# Mutating a minibinder against a PIN family toxin

The target is the PIN family toxin component of a toxin-antitoxin system.

Target sequence: MRIVLDTNAVVSALVWGGTPFKLVQAAVDGDLVLCTSPALLTELREVLTRGHLASRLEQRRSSVEEALLLYGALTIAVSPLSVPRVVPSDAEDDHVIAAAVAAEAVFLVSGDRHLLALGNHQGVRIVTPAEAVRLIAVG

Starting binder sequence: NEEDREVARAILRFKILLHGDPTEEELEYFLDYFSEMIDNPSVSDNMREVLIVARDRVLEALEEKRSQ

Predicted structure:
């Protein structure tokens, strides 16, 4: 199954080891496929280079460049043909939706209330990280 | 590329393992794998540099475990 994480979920997984980290672990184990796009990777780089996040990675004996390289290599990149306006309040949300649609993802994983309010967009189900972890466990 | 993806998975699996208490046998597996992949021409130059760092971290962990 293919899944897309929004940038905040990726940061939580890679920097803080939050609930979204379980989705990265599942991808590492081969239980799911994480998808991304060039726009999402660009946003991830911009966010991770903020001083306190870069310093946090260094404390864990890592770097922004290492994290980007490993995450980029772990994921399958898709290139959306277009990025329609879907979320009026945030153009970056439009990029994650476009990536999820292009990837034919089962889940778009986000904690953002505006994305979650869409519920389902073109067959992509929008869920929280906790919900996604529960659903892939099939308990 | 596919080789870089498999190498990235192995490096990430090793990083996850380090948060636990890896056995000497587990560390030796990663040492052998990373050493082999460093010489693999299908691995990109950027990923090879990360592999070298990972191998050095495995050696560090092995030294620590063997001194306990």
């Amino acid at each position: 199954m293919r899944i897309v994480l929004d940038t905040n979920a990726v940061v939580s997984a890679l920097v803080w080891g939050g609930t979204p980290f379980k989705l990265v672990q599942a991808a590492v184990d081969g239980d799911l496929v994480l998808c991304t796009s060039p726009a999402l990777l660009t946003e991830l780089r911009e966010v991770l280079t903020r001083g306190h996040l870069a310093s946090r990675l260094e404390q864990r004996r890592s770097s922004v460049e290492e994290a980007l390289l490993l995450y980029g290599a772990l994921t399958i990149a898709v290139s959306p043909l277009s990025v329609p306006r879907v979320v009026p309040s945030d153009a970056e949300d439009d990029h994650v939706i476009a990536a999820a649609v292009a990837a034919e993802a089962v889940f778009l994983v986000s904690g953002d209330r505006h994305l979650l309010a869409l519920g389902n967009h073109q067959g992509v189900r929008i869920v929280t990280p906790a919900e996604a972890v529960r659903l892939i466990a099939v308990g | 590329n596919e080789e870089d993806r498999e190498v990235a998975r192995a490096i990430l699996r090793f990083k996850i393992l380090l948060h636990g208490d890896p056995t000497e046998e587990e560390l030796e597996y990663f040492l052998d794998y990373f050493s082999e992949m460093i010489d693999n021409p299908s691995v990109s130059d950027n990923m090879r540099e990360v592999l070298i760092v990972a191998r050095d971290r495995v050696l560090e962990a092995l030294e620590e475990k063997r001194s306990q």

All structures and outcomes here are computed predictions, and none has been confirmed by experiment.

## Step 1

What happens when the starting binder takes I11->K, K15->L, R57->E and E60->G?

Computed binding goes down sharply, and the starting binder remains the working design. Originally, I11 rests against target L70, K15 forms a salt bridge with target E66, and R57 and E60 both engage target R61. The variant cannot be placed reliably on the target. Lost salt bridges and a charge at a hydrophobic contact are plausible causes.

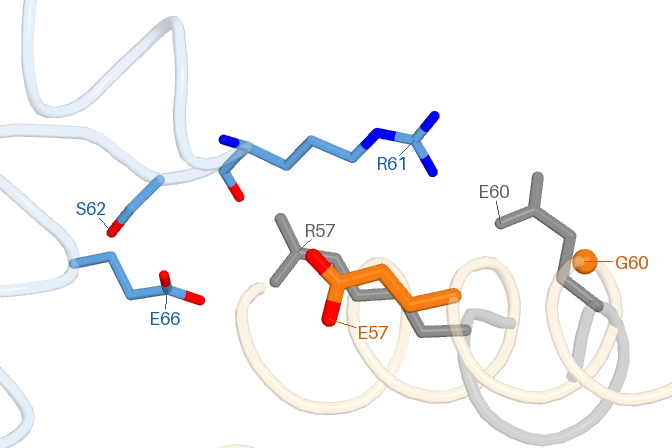
R57->E and E60->G near target R61, S62 and E66, with old side chains in gray, new ones in orange and target residues in blue. Only one of the repeated predictions is pictured each time, with dashes for its possible hydrogen bonds; only those that persist from model to model count as bonds in the text.

## Step 2

How does the complex respond to A8->L, N46->V, M47->F and E60->K?

The set is predicted to destabilize it greatly and is dropped. In the working design, A8, N46 and M47 cover the target patch of L69, L70 and A73. No dependable arrangement emerges for the variant, but larger side chains at 8 and 47 may crowd that patch, and K60 could repel target R61.

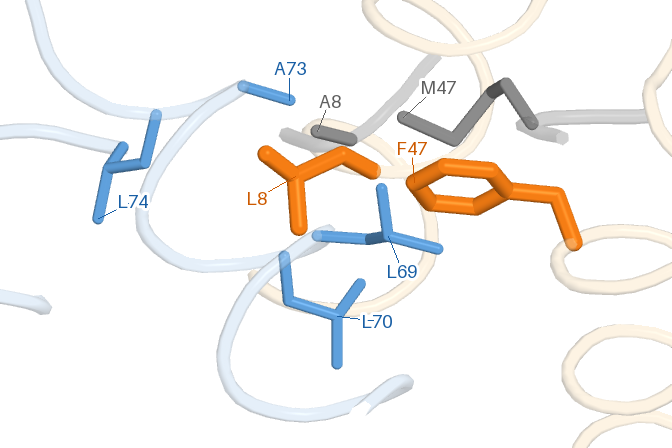
A8->L and M47->F beside target L69, L70, A73 and L74.

## Step 3

What do R9->K and K15->P do in the binder's first helix?

They are expected to reduce affinity, so neither is kept. K9 lies against target V28 and L74 but lacks the arginine's hydrogen bond to the V28 backbone. P15 gives up the salt bridge to target E66, and proline may also distort the helix. A new salt bridge from binder R13 to target D29 apparently cannot compensate.

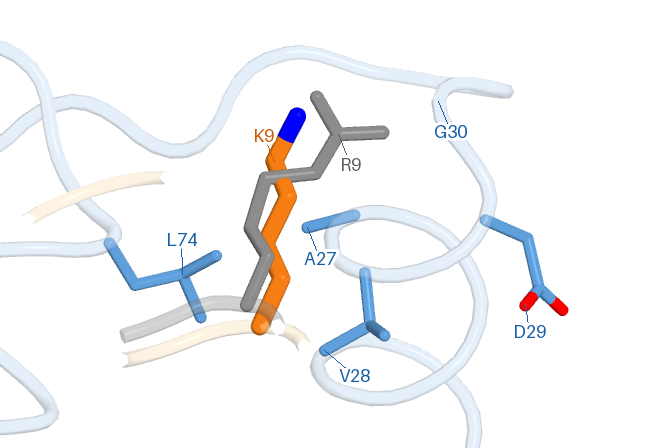
R9->K with target V28, D29 and L74.

## Step 4

What follows from R5->Q with V50->R?

Computed binding goes down, and the working design stands. R50 adds a salt bridge to target E66. However, R5 sits against target A73, L74 and I76, whereas the shorter Q5 only grazes that area, and binder R9 loses its hydrogen bond to target V28. These losses may outweigh the new charge pair.

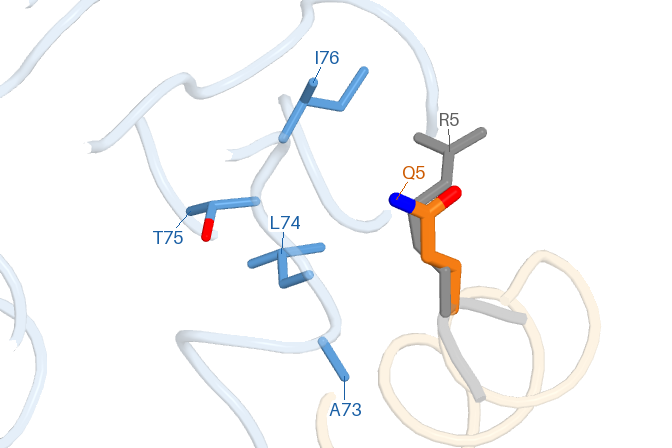
R5->Q beside target A73, L74, T75 and I76.

## Step 5

What does A54->Y do in the binder's third helix?

Computed binding goes up sharply, and Y54 enters the working design. Alanine makes no consistent contact, while tyrosine lies against target E66 and hydrogen bonds to it. The larger side chain probably fills unused space at the interface. Elsewhere, binder R9 settles against target V28, and binder L12 loses touch with target L70 and L74.

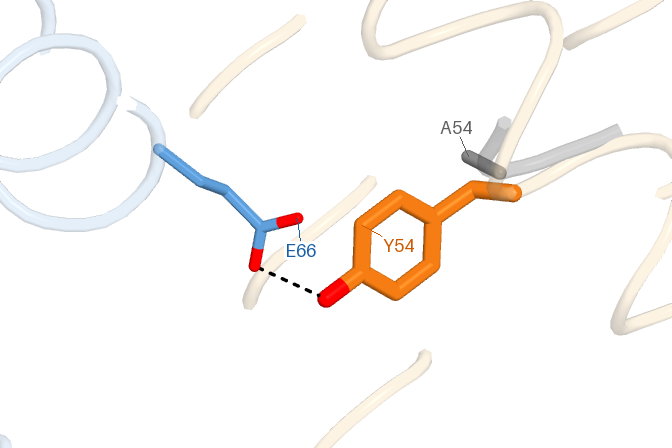
A54->Y next to target E66.

## Step 6

How does the design fare with I11->V and R57->F?

The pair is predicted to destabilize the complex and is set aside. V11 still meets target L70. F57 stays against target R61 but cannot make the arginine's hydrogen bond to its backbone. Binder V50 also leaves target L69, although binder L12 regains target L74. Either mutation could be responsible.

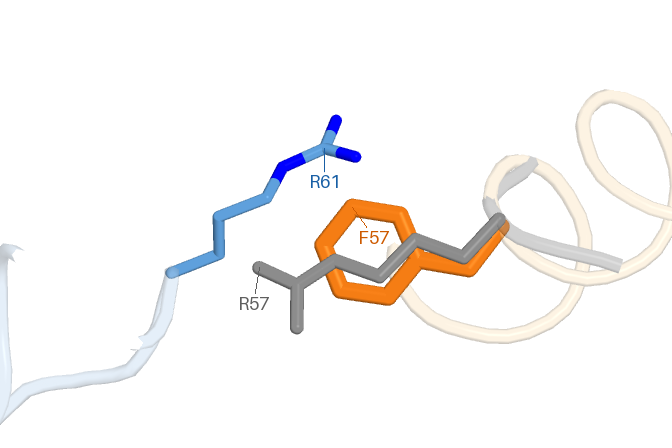
R57->F next to target R61.

## Step 7

What is the effect of R9->K with V53->K?

Together they are expected to enhance affinity, and both are carried forward. Where V53 has no lasting contact, K53 forms a salt bridge with target E66 and a hydrogen bond to the backbone of target R61. K9 trades a hydrogen bond to target V28 for contact with target L74. The long, positive K53 seems the likelier source of the gain, though it is not tested alone.

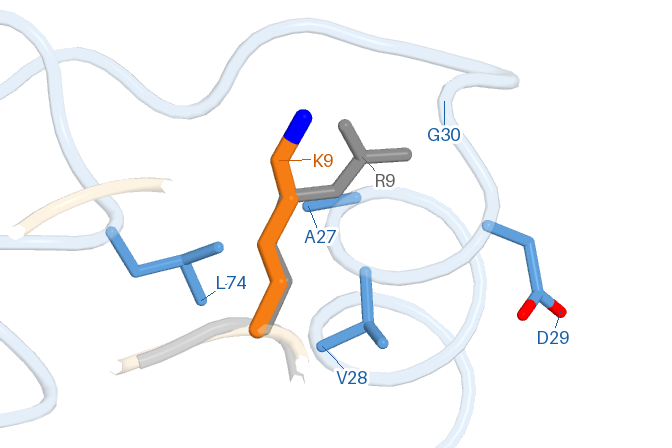
R9->K among target A27, V28, D29 and L74.

## Step 8

What comes of R5->F, A8->P, I11->L and E60->P?

Computed binding drops steeply, so the set is discarded. In the working design, R5, A8 and I11 line the target surface from L70 to I76, and E60 pairs with target R61. The variant's position on the target is uncertain. Proline lacks the backbone NH that helices rely on, so disruption of the first and third helices is a reasonable guess.

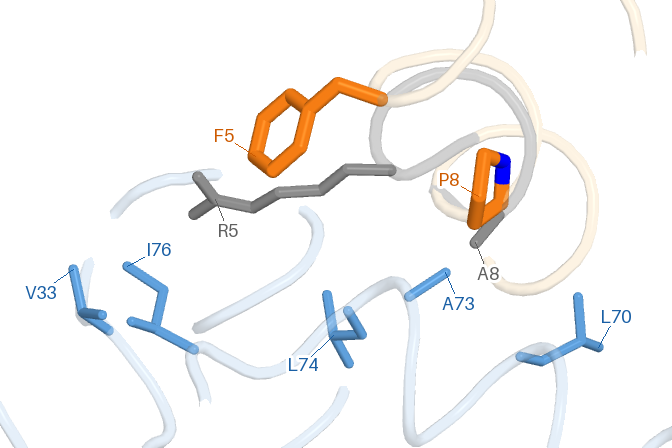
R5->F and A8->P near target L70, A73, L74 and I76.

## Step 9

How do R5->M, L12->Y, I16->V and E25->A affect the complex?

They are predicted to stabilize it, and all join the working design. L12 touches only target V28, but Y12 nestles among target L14, F21, V24, V28, L70 and L74 and hydrogen bonds to the backbone of target Y71. A ring with a polar tip appears well suited to this hydrophobic pocket.

M5 preserves the arginine's contacts, V16 keeps target F21 but loses target Q25, and binder position 25 stays off the interface. The contacts point to Y12 without isolating its effect.

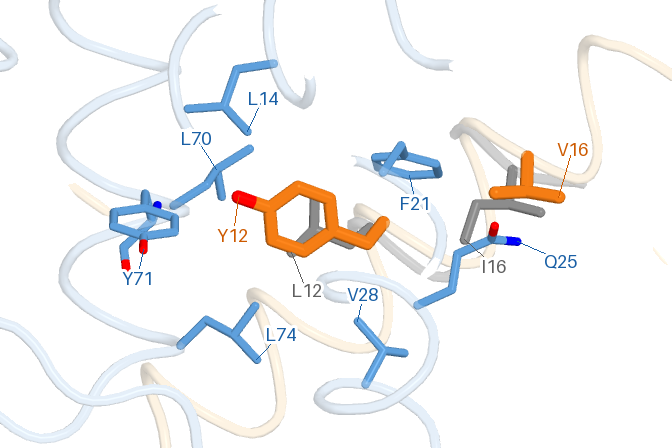
L12->Y and I16->V with target L14, F21, Q25, V28, L70, Y71 and L74.

## Step 10

What happens with V16->A alone?

Computed binding is essentially unchanged, and V16 stays. Alanine loses the valine's contact with target F21, which suggests that this contact contributes little.

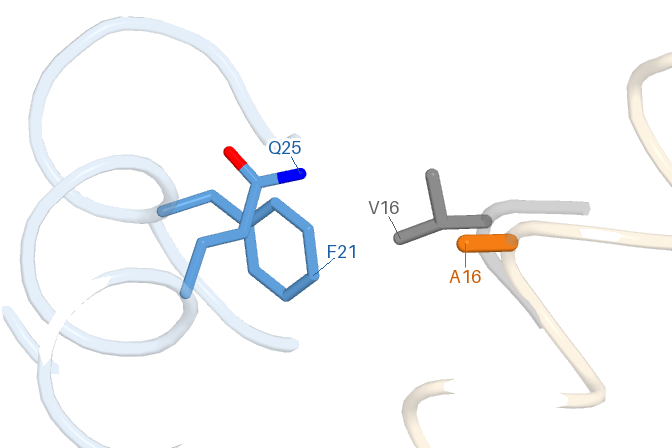
V16->A near target F21 and Q25.

## Step 11

What does E60->I do?

Predicted affinity holds about level, and E60 is retained. Isoleucine gives up the salt bridge to target R61 and finds no regular partner. The bridge seems dispensable, perhaps because water competes for both charges.

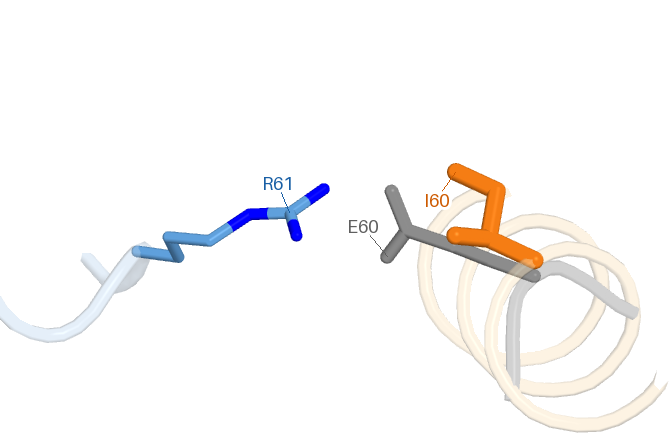
E60->I near target R61.

## Step 12

What results from D4->T, K9->E, Y12->F and N46->Y?

The combination is expected to reduce affinity greatly and is not kept. F12 retains most of the pocket but loses target F21 and the hydrogen bond to target Y71. E9 only skims target V28 and L74, where lysine fits closely, and T4 remains marginal. Binder M5 and M47 also lose hydrophobic contacts. Y46 gains hydrogen bonds to target S63 and the E66 backbone, so a local gain can accompany an overall loss.

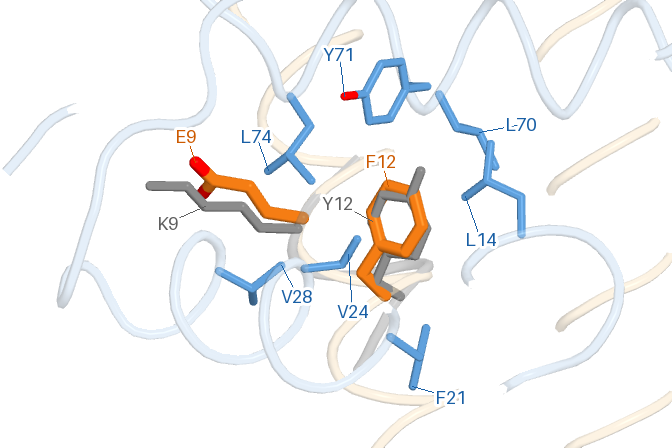
Y12->F and K9->E with target L14, F21, V28, Y71 and L74.

## Step 13

How does the design respond to M5->D and Y54->L?

Computed binding falls a long way, leaving the working design as it is. No trustworthy placement is found for the variant. Aspartate would bring a charge to target A73, L74 and I76, where methionine offers a nonpolar surface, and leucine cannot reproduce the tyrosine's hydrogen bond to target E66. Their separate costs are unknown.

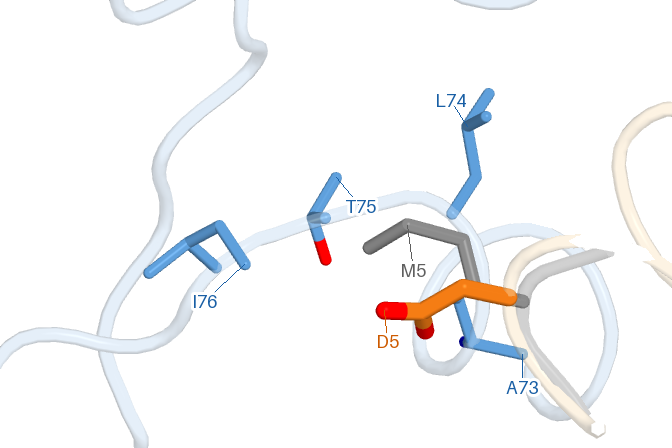
M5->D near target A73, L74, T75 and I76, with the variant overlaid on the earlier design's pose.

## Step 14

What is the effect of K9->L?

This mutation is predicted to destabilize the complex strongly, so K9 stays. Lysine spans target V28 and L74, while leucine reaches only V28, and binder M5 loses target L74 too. The position may need a long, flexible side chain, possibly with a positive tip, more than it needs hydrophobicity.

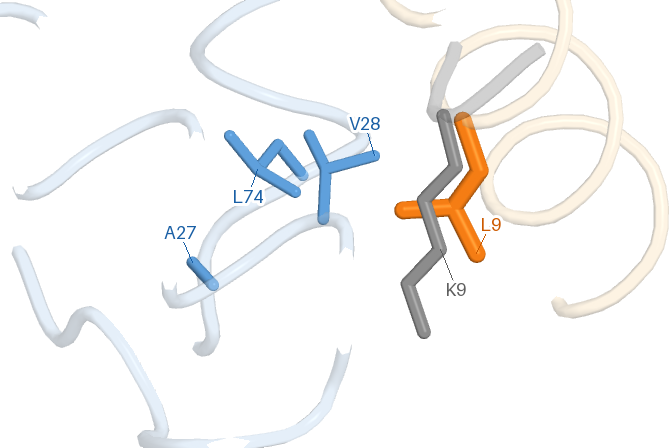
K9->L beside target A27, V28 and L74.

## Step 15

What happens when M5->R and V16->I restore the starting residues?

Computed binding hardly moves, and the working design is unchanged. R5 keeps target A73 but loses L74 and I76, while I16 regains target Q25. Because the gain from step 9 survives these reversions, Y12 looks more likely to be its source.

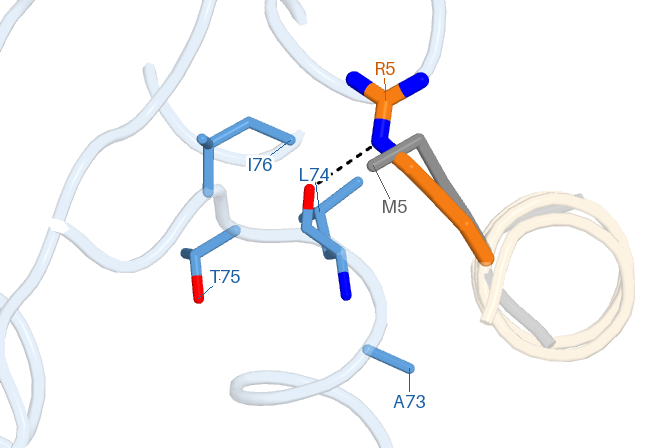
M5->R beside target A73, L74, T75 and I76.

## Step 16

How does V16->T fare?

It is expected to leave affinity about the same and is not adopted. Valine rests on target F21, whereas the similarly sized, more polar threonine only brushes target F21 and Q25. Close packing here again seems optional.

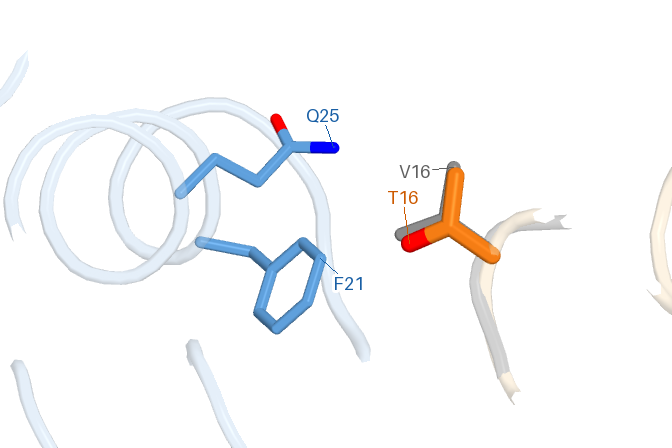
V16->T near target F21 and Q25.

## Step 17

What follows from K15->R with Y54->I?

Computed binding goes down, and both are dropped. R15 maintains the salt bridge to target E66, but I54 scarcely reaches that residue and offers no hydrogen bond. Binder K53 also loses its hydrogen bond to target R61. The contacts implicate position 54, although R15 may contribute.

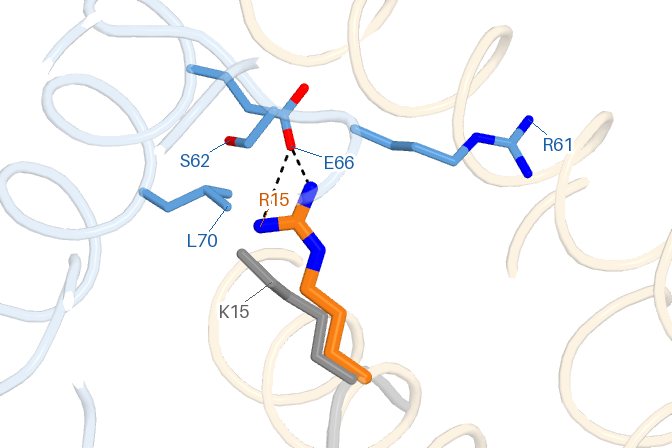
K15->R with target R61, S62, E66 and L70.

## Step 18

What does Y54->M do by itself?

The predicted stability of the complex is about the same, and Y54 remains. Methionine makes only glancing contact with target E66 and loses the hydrogen bond, so the contacts do not explain the result. That bond appears unnecessary in this design, and side chain length may matter more.

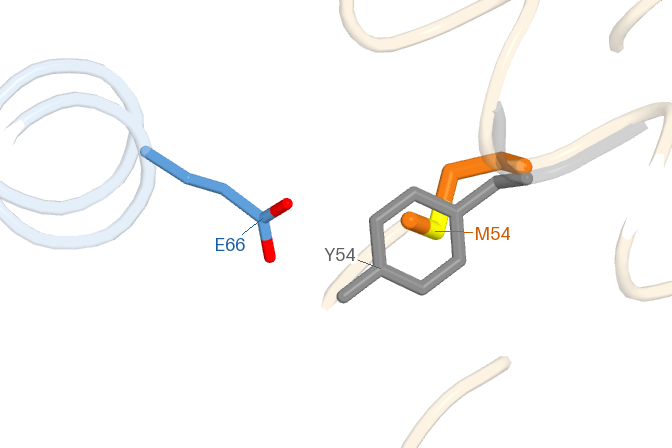
Y54->M next to target E66.

## Step 19

What comes of D4->R with V16->A?

Computed binding stays roughly level, so neither is kept. D4 hardly meets target A73, while R4 lies against it and hydrogen bonds to the backbone of target G72. Binder A8 gains contact with target A73 as binder M5 loses it, and A16 lets go of target F21. Since V16->A alone is neutral, R4 seems to add little.

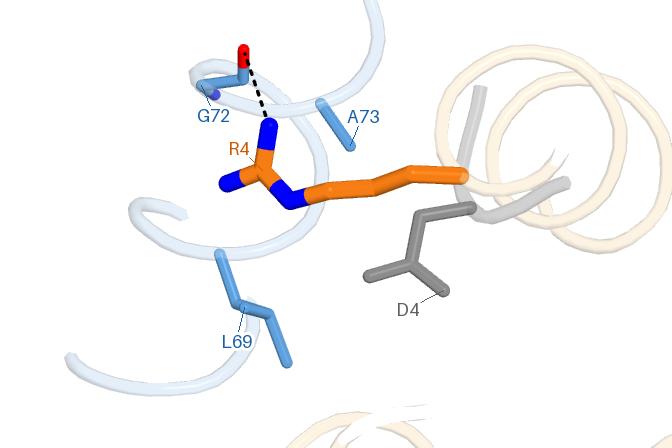
D4->R near target L69, G72 and A73.

## The final design and what the target favors

The best design overall is the one from step 9. It carries R5->M, R9->K, L12->Y, I16->V, E25->A, V53->K and A54->Y. Its computed binding is far above that of the starting binder, and its interface is predicted with confidence.

Final binder sequence: NEEDMEVAKAIYRFKVLLHGDPTEAELEYFLDYFSEMIDNPSVSDNMREVLIKYRDRVLEALEEKRSQ

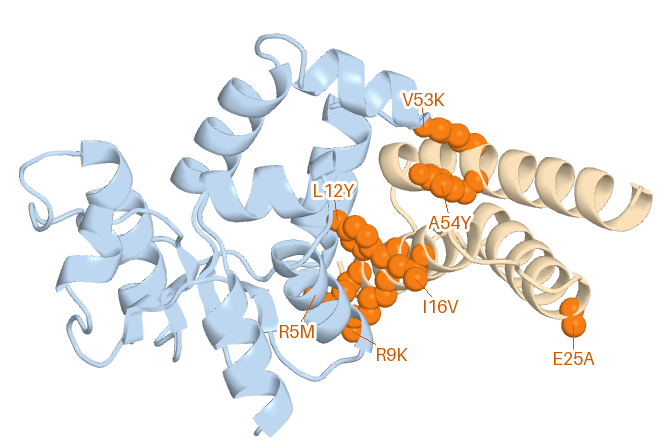
The whole final complex, with the target in pale blue, the binder in pale orange and side chains that differ from the start as orange spheres.

The predictions favor a binder whose first helix covers the target's hydrophobic surface. Tyrosine at 12 fills the pocket around target F21, V28 and L70 and reaches the backbone of target Y71. Long side chains suit the positions nearby: methionine or arginine at 5, and lysine or arginine at 9. Binder A8 and I11, with N46, M47 and V50 from the third helix, cover target L69 and L70.

Around target E66, the predictions favor positive side chains at binder positions 15 and 53 and a long one, tyrosine or methionine, at 54. Position 16 tolerates several small or medium residues, and position 60 can do without its salt bridge.

They disfavor leucine at 9. With less certainty, because these mutations come in combinations, they also argue against prolines within the helices, acidic residues at 5 or 9, added bulk at 8 and 47, and leucine or isoleucine at 54.